Designing an antibody Fv against a LytTR family regulator

An arginine on a helix of the target, met by acidic and aromatic side chains of the starting antibody, is the most distinctive residue of this site. The target is a LytTR family transcriptional regulator from Spirosoma profusum.

Target sequence: MKSTPHLKPHIPDGTPQVSWLLAEGNYTHLHFHNGSQYLLAITLCKVCQRYPYLLRLNKQLAVDPTLIVGWQRLAAKQMIVVLERWGNRQTVVVSRRRIREVRQLLRQIKG

Starting Fv: VH: QVQLQESGPGLVKPSETLSLTCTVSGFSVSKSQWHWVRQAPGKGLEWLGVIYSDGDTEYNTPFTSRLTISVDTSKNQFSLKLSSVTAADTAVYYCARLKSGLLQHWGQGTLVTVSS VL: EIVLTQSPDFQSVTPKEKVTITCRASQSISFHLHWYQQKPDQSPKLLIKHASILQSGIPSRFSGSGSGTDFTLTINSLEAEDAATYYCQQLVSEPYTFGQGTKLEIK

Backbone model:
């Protein structure tokens, strides 16, 4: 049985947009706004190039900024965001090298 | 400081291959994704395709069988080849760079006329 | 494919007047809609990003609004230099698409 993962996403017209990406080793989970999921044998870094509207938060997670309902800078090199997905809130740590970019974007789009 | 410049023949005969090159200055062609966009005279902007930093490509649906986008890292260039052209392919062709999730850097455009 | 439909296709306007241009997406793209300005014989120039955020160097008379499927570009007091064609654009789903354009001319 061939288990070779799919190298490119194939998304038909009318399919809901990707809402977040989650890394699992060299695999990436694609989560759509409608709750459906897809698994790709492609690293998160490469998948993110296909979805330029997603915001990379850390080495494991990229999200549509529409999912971010709050954020807080705890220290010079510590930042969290609060995600809301399916009525649940989750705190996510922003990686240190991405804090500046994430803060700048969120201040511009969320105010 | 990043500059993009399209070059290639301005006149191409029907049924032949349109070939253009975008020369990149001030940035490595291997470290970004690069797009081609065209504009027929008096018409709107049409996205043609992209080459990603890993060499993968994606093309707009009408062009999937005729379009090839490639990179030459030794010359810091990326290229477009469009086969089997017709008069409908007459357009100004732009190369563009994605930066911060947006097409922010554009070449000045080059007109290609498809005519006998 | 996400289709972006602009309105109007063309508008002749008097300087200092308010101009409104709309863009409708065939499916929701939340706030991921961008606006470009293109003057004759020039490359497109990014004007507004993420529906409402002015690009650096763009005059404050330009503003954008909307989310989901309906978006608006507003020029609050038109100046002669604003005569151009305006395009909305999405980078949410391939193929990436532009609206058909709205041409503004000065009366």
């Amino acid at each position: 049985m061939k288990s070779t993962p799919h190298l490119k996403p194939h998304i038909p017209d009318g399919t809901p947009q990707v809402s977040w990406l989650l890394a699992e080793g060299n695999y990436t989970h694609l989560h759509f706004h409608n709750g459906s999921q897809y698994l790709l044998a492609i690293t998160l870094c490469k998948v993110c190039q296909r979805y330029p509207y997603l915001l990379r938060l850390n080495k494991q997670l990229a999200v549509d900024p529409t999912l971010i309902v709050g954020w807080q800078r705890l220290a010079a090199k510590q930042m969290i965001v609060v995600l809301e997905r399916w009525g649940n809130r989750q705190t996510v740590v922003v990686s240190r090298r991405r804090i500046r970019e994430v803060r700048q974007l969120l201040r511009q789009i969320k105010g | 400081q990043v500059q993009l410049q399209e070059s290639g023949p301005g006149l191409v005969k029907p049924s032949e291959t349109l070939s253009l090159t975008c020369t990149v200055s001030g940035f490595s062609v291997s470290k970004s994704q690069w797009h081609w966009v065209r504009q027929a005279p008096g018409k709107g902007l049409e996205w043609l395709g992209v080459i990603y930093s890993d060499g993968d490509t994606e093309y707009n649906t009408p062009f999937t069988s005729r379009l090839t986008i490639s990179v030459d890292t030794s010359k810091n260039q990326f290229s477009l080849k469009l086969s089997s052209v017709t008069a409908a392919d007459t357009a100004v062709y732009y190369c563009a760079r994605l930066k911060s999730g947006l097409l922010q850097h554009w070449g000045q455009g080059t007109l290609v006329t498809v005519s006998s | 494919e996400i289709v972006l439909t602009q309105s109007p296709d063309f508008q002749s306007v008097t300087p200092k007047e308010k101009v409104t241009i709309t863009c409708r997406a065939s499916q929701s793209i939340s706030f991921h809609l961008h606006w470009y300005q293109q003057k004759p014989d020039q490359s497109p120039k990014l004007l507004i990003k993420h529906a409402s955020i002015l690009q650096s160097g763009i005059p404050s008379r330009f503003s954008g609004s909307g989310s989901g499927t309906d978006f608006t570009l507003t020029i609050n007091s038109l100046e002669a230099e604003d005569a151009a064609t305006y395009y909305c654009q999405q980078l949410v789903s391939e193929p990436y698409t532009f609206g058909q354009g709205t041409k503004l001319e000065i009366k």

H: and L: mark the binder's heavy and light chains, target residues have no prefix, and numbering is sequential along each chain. All structures and effects on binding are a model's predictions, presumably reasonable but never measured. Each design modifies the incumbent, the best design so far.

1. With L:I29V, L:F31Y, L:L91I and L:Y96N, the binder is predicted to rank far below the incumbent, here the starting Fv. Originally L:F31 rests against P65, T66 and I109, while L:Y96 touches P52 and hydrogen-bonds to the R50 backbone. The other two positions only graze the target. The variant cannot be placed reliably, and no single substitution can be blamed.

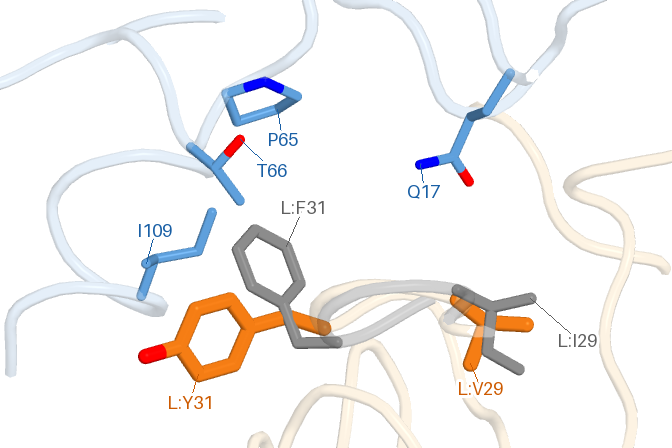
L:F31Y and L:I29V, with old side chains gray and new ones orange, beside target residues Q17, P65, T66 and I109 in blue. Only one of the repeated predictions is pictured each time, with dashes for its possible hydrogen bonds; the text goes by what most predictions agree on, which may be fewer bonds.

2. Versus the incumbent, the H:W34Y variant is expected to bind about equally well. Neither aromatic side chain makes steady contact from this CDR-H1 position, which may explain the tolerance. Elsewhere L:H50 gains contact with L105, but the substitution is not kept.

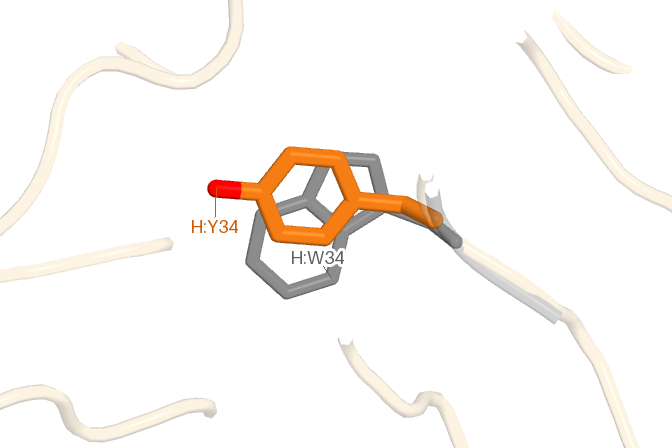
H:W34Y, with no target residue close enough to draw.

3. What H:Q33H, L:H32Y, L:V92Y and L:Y96Q do together is sharply reduce predicted binding. They replace the side chains that hydrogen-bond to the Q49 backbone (H:Q33), D64 (L:H32) and the R50 backbone (L:Y96), and enlarge the valine lying against Q17 and Y53. No dependable binding arrangement emerges, perhaps because so many contacts are disturbed at once.

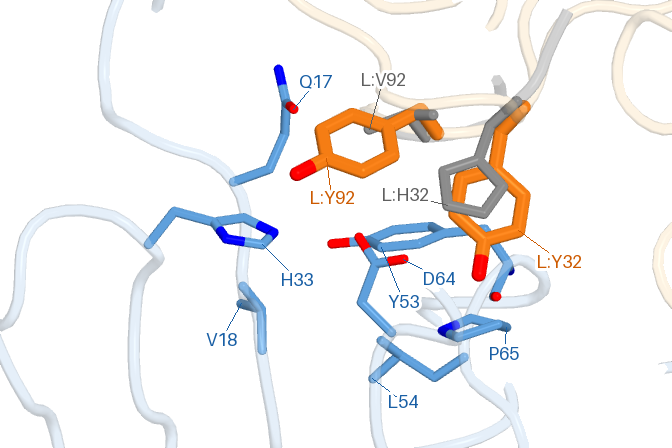
L:H32Y and L:V92Y laid onto the earlier design's pose, with target residues including Q17, Y53, D64 and P65.

4. Judged against the incumbent, the variant with H:D54E and L:F31I has a modelled hold that is neither firmer nor looser. In CDR-H2, the longer glutamate trades contact with K46 for a hydrogen bond to Q49 and a salt bridge with R50. In CDR-L1, isoleucine keeps T66 and I109 but cedes P65 to L:H32. L:Y96 also loses P52, so gains and losses may cancel. Neither substitution is kept.

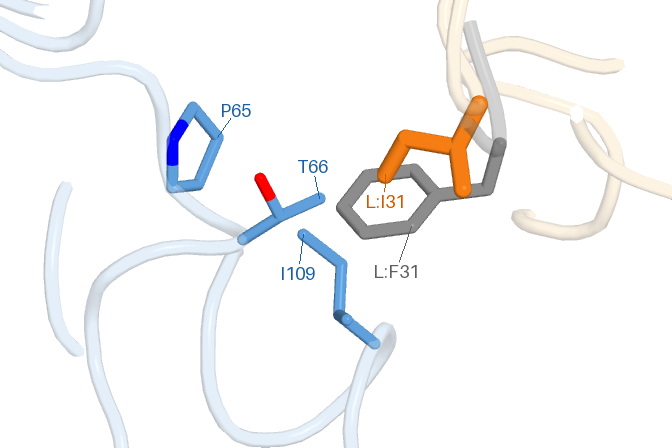
L:F31I beside P65, T66 and I109.

5. With H:D56Q and L:V92H, the binder is expected to rank far below the incumbent. Glutamine removes the charge that pairs H:D56 with R50, and histidine puts a larger, polar ring where valine meets Q17 and Y53. Either could be responsible, and the predicted complex is too uncertain to show new contacts.

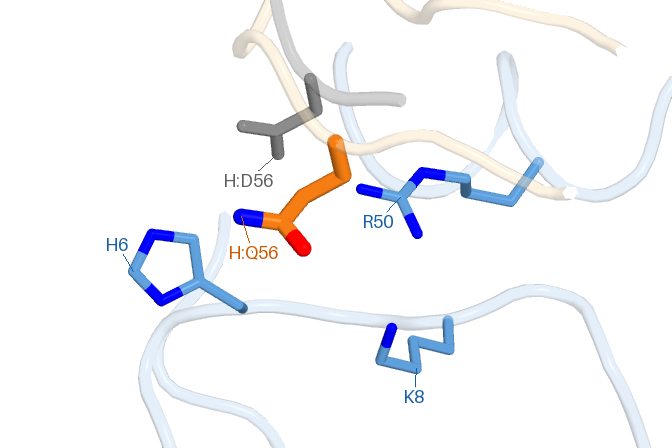
H:D56Q beside target residues H6, K8 and R50.

6. Versus the incumbent, the L:H32V variant is predicted to be much the weaker binder. This CDR-L1 histidine sits against Y53 and D64 and hydrogen-bonds to D64. Valine offers neither a flat ring nor a polar group, and this substitution alone leaves the Fv without a convincing placement. The histidine's combination of shape and hydrogen bonding probably matters.

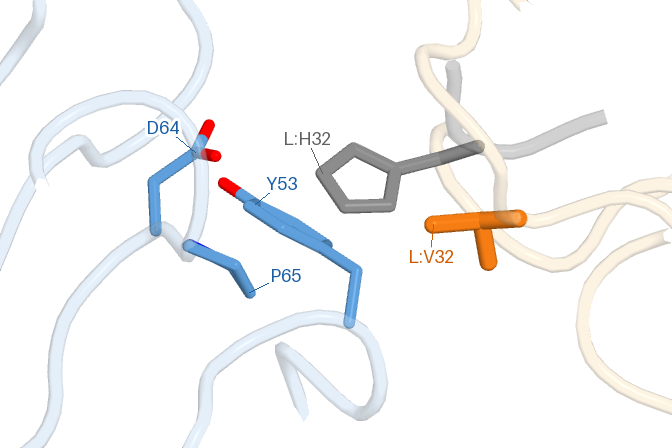
L:H32V beside Y53, D64 and P65.

7. The computed effect of H:Q33T and L:H32R is a large loss of binding, with no trustworthy structure for the complex. Threonine is probably too short to reach the Q49 backbone as glutamine does. Arginine could in principle pair with D64, but may fit poorly in the histidine's space. The starting Fv remains the incumbent.

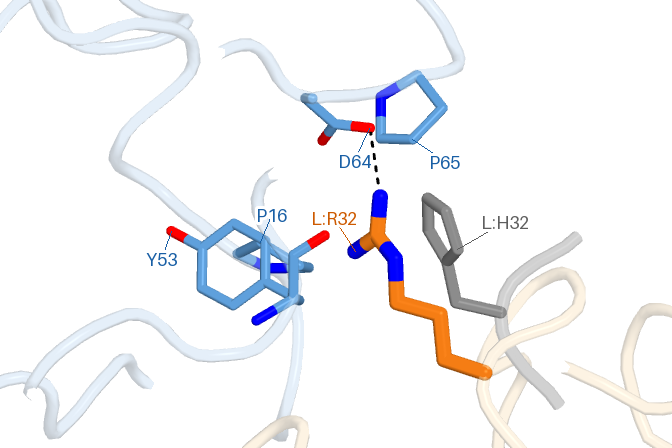
L:H32R beside P16, Y53, D64 and P65.

8. Judged against the incumbent, the variant with H:S53T and L:F31I has a firmer predicted hold. Threonine keeps both of serine's hydrogen bonds to Q49 and, with its extra methyl group, also presses against that residue. L:I31 again keeps T66 and I109 while L:H32 picks up P65, and L:S28 loses its backbone hydrogen bond to Q17. The tie in design 4 hints that threonine helps, though neither substitution is tested alone. Both are carried forward.

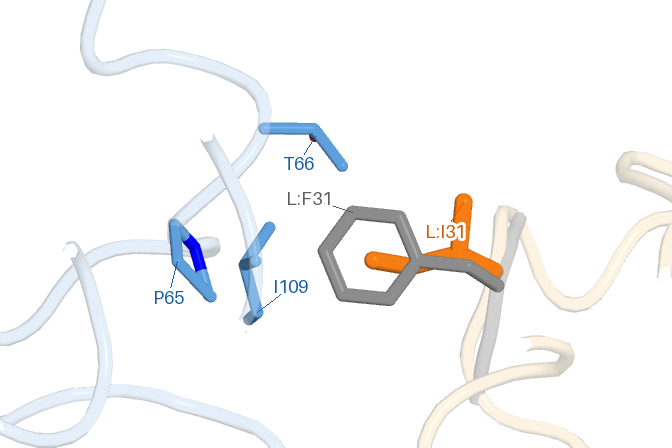
L:F31I beside P65, T66 and I109.

9. With H:Y52Q, H:G101K, L:I29H and L:E94D, the binder's predicted rank falls far below the incumbent's. The new CDR-H3 lysine reaches E101, L105 and the L54 backbone, and both light-chain positions keep their contacts. However, H:Q52 lacks the tyrosine's contact with R50, and H:Q33 and H:T53 lose their hydrogen bonds to Q49. New contacts apparently cannot make up for a loosened grip on this helix.

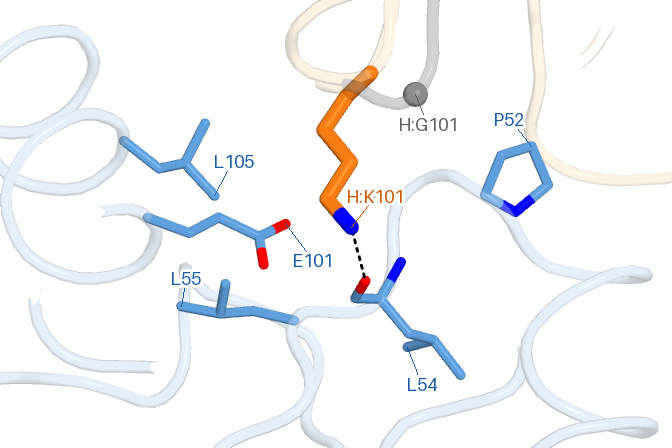
H:G101K beside target residues P52, L54, L55, E101 and L105.

10. Versus the incumbent, the L:Y96F variant is modelled as an equally good binder. Removing the hydroxyl costs the hydrogen bond to the R50 backbone, while the ring stays against P52. That bond therefore seems to contribute little. Tyrosine is retained.

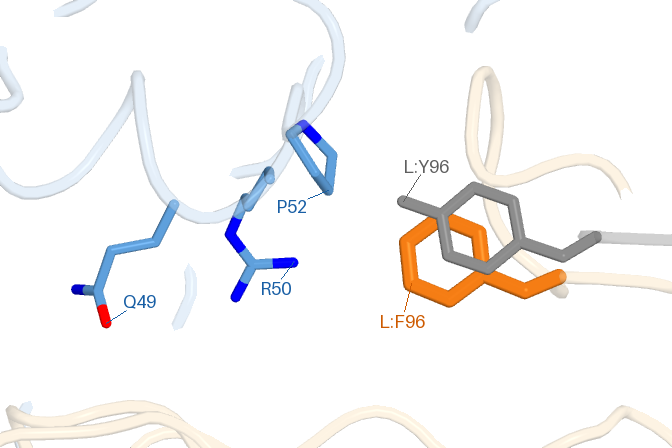
L:Y96F beside Q49, R50 and P52.

11. What L:E94Q does is boost predicted binding. The CDR-L3 glutamate forms a salt bridge with R50, whereas glutamine only brushes K8 and R50, so contacts alone do not explain the gain. Possibly R50 already has enough acidic partners, and stripping water from another carboxylate costs more than its salt bridge returns. This design becomes the incumbent.

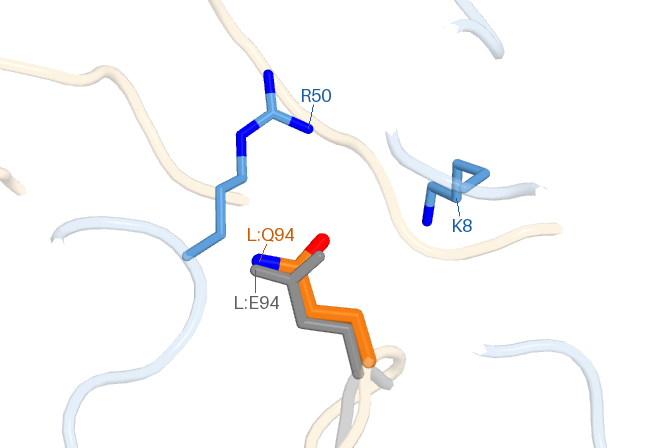
L:E94Q beside K8 and R50.

12. Judged against the incumbent, the variant with H:D54E, H:S100K, L:S52K and L:I53V is computed to hold more firmly. H:E54 still touches K46 but moves its salt bridge from K46 to R50 and hydrogen-bonds to Q49. H:K100 just reaches E101. In CDR-L2, where serine made no steady contact, L:K52 lies against I109 and hydrogen-bonds to its backbone. The smaller L:V53 keeps Q108 and releases I109, while L:H50 gains L105 and I109. The credit cannot be divided, and all four are carried forward.

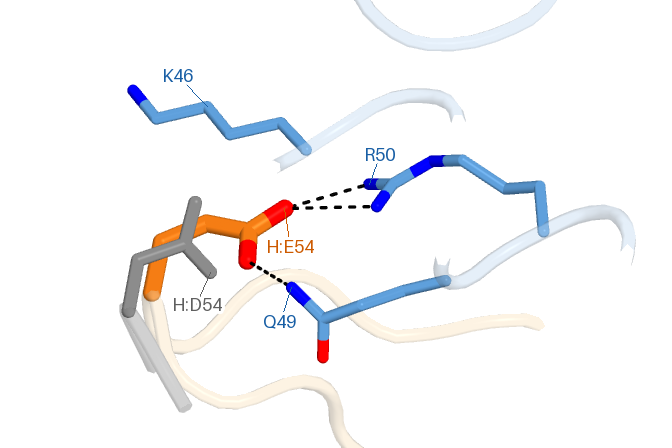
H:D54E beside K46, Q49 and R50.

13. With H:Y52F and L:I29L, the binder is predicted to rank alongside the incumbent. Phenylalanine covers Q49 and R50 as tyrosine does, suggesting that the ring matters more than the hydroxyl. Leucine, like isoleucine, only skims Q17. Neither substitution is adopted.

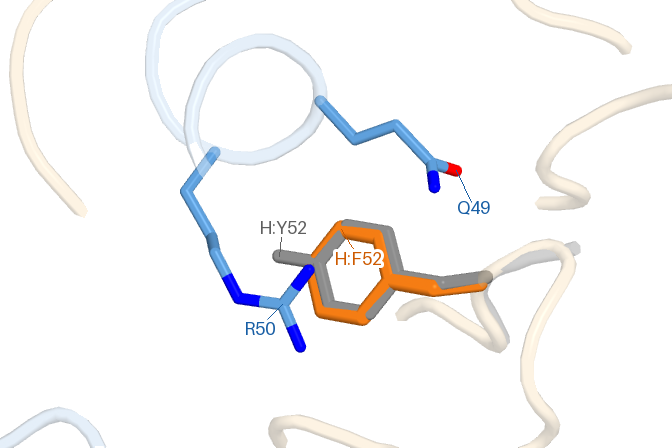
H:Y52F beside Q49 and R50.

14. Versus the incumbent, the variant with H:E58I and L:V53I is expected to bind about as well. H:E58 has no steady contact by this stage, nor does its replacement. L:I53 regains I109, and light-chain hydrogen bonds appear to D13, T15 and Q17, but L:H50 loses L105 and I109, and L:Y96 loses P52. The exchange appears even, and the incumbent stays.

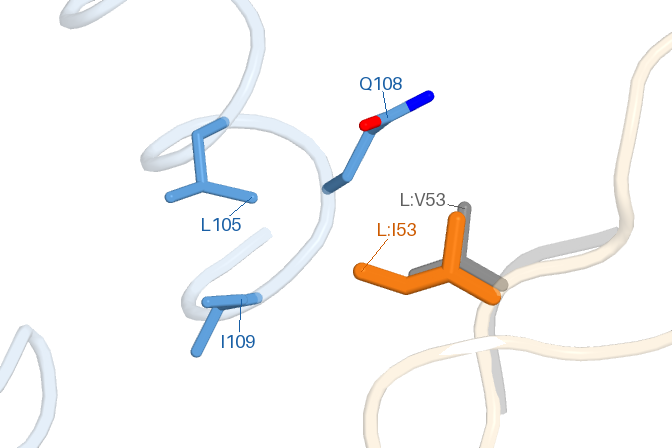
L:V53I beside target residues L105, Q108 and I109.

15. What H:G101S and L:K52Y do, basically, is leave predicted binding as it was. Serine turns glycine's glancing contact with P52 into closer packing and a hydrogen bond to its backbone, without evident benefit. Tyrosine reproduces both of the lysine's contacts with I109, so a positive charge seems unnecessary there. The pair is not kept.

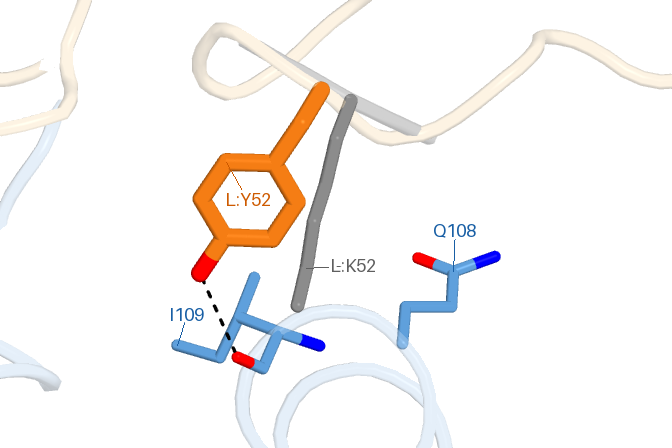
L:K52Y beside Q108 and I109.

16. Judged against the incumbent, the variant with H:L98F and L:H32Y has a far looser modelled hold. H:F98 still meets P52, and L:Y32 keeps Y53, P65 and the hydrogen bond to D64, so their own contacts do not explain the drop. The bulkier rings may shift the interface: L:H50 loses L105, L:Y96 loses P52, and L:K52 loses its hydrogen bond to I109, although L:K49 gains one to Q108.

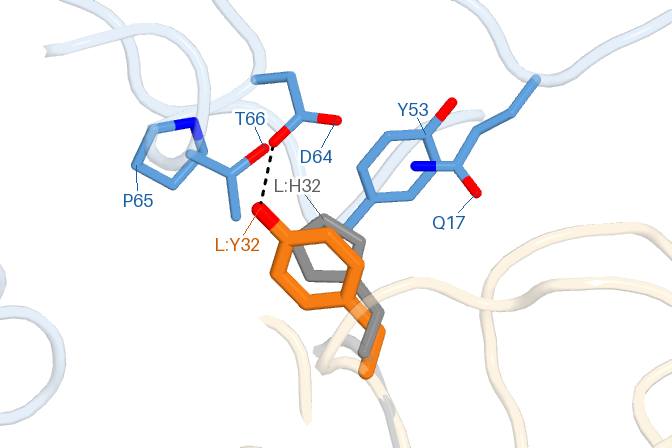
L:H32Y beside Q17, Y53, D64, P65 and T66.

The best overall is design 12, predicted to bind far better than the starting Fv, with a confidently modelled interface. It carries H:S53T, H:D54E, H:S100K, L:F31I, L:S52K, L:I53V and L:E94Q.

Final Fv: VH: QVQLQESGPGLVKPSETLSLTCTVSGFSVSKSQWHWVRQAPGKGLEWLGVIYTEGDTEYNTPFTSRLTISVDTSKNQFSLKLSSVTAADTAVYYCARLKKGLLQHWGQGTLVTVSS VL: EIVLTQSPDFQSVTPKEKVTITCRASQSISIHLHWYQQKPDQSPKLLIKHAKVLQSGIPSRFSGSGSGTDFTLTINSLEAEDAATYYCQQLVSQPYTFGQGTKLEIK

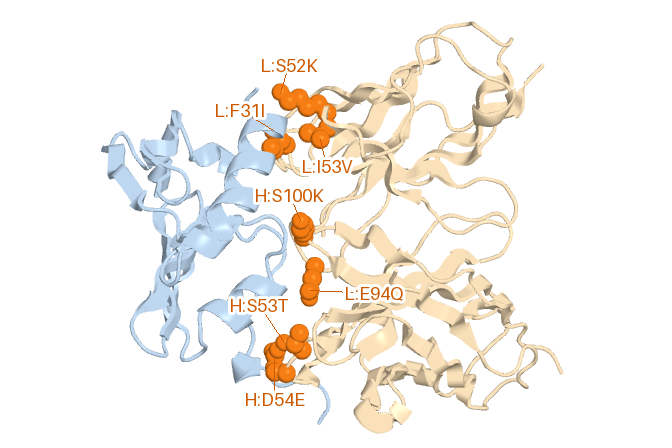
The whole final complex, with the target pale blue, the binder pale orange and side chains that differ from the start as orange spheres.

The predictions favor a binder that grips Q49 and R50 with its heavy chain. That means hydrogen bonds from H:Q33 and H:T53, an aromatic ring at H:52, and acids at H:54 and H:56. More acid near R50 is not always better, since neutral glutamine beats glutamate at L:94.

In the light chain, they favor histidine at L:32 against Y53, D64 and P65. Every design replacing it fares far worse, though only valine is tested alone. Compact hydrophobic side chains suit L:31, L:53 and L:92, and L:H50 with a long hydrogen-bond donor at L:52 covers the region around I109. P52 is met by leucine at H:98 and a ring at L:96, with or without a hydroxyl. The predictions argue against enlarging H:98 and L:32 together, and against trading the hydrogen bonds to Q49 for new contacts elsewhere.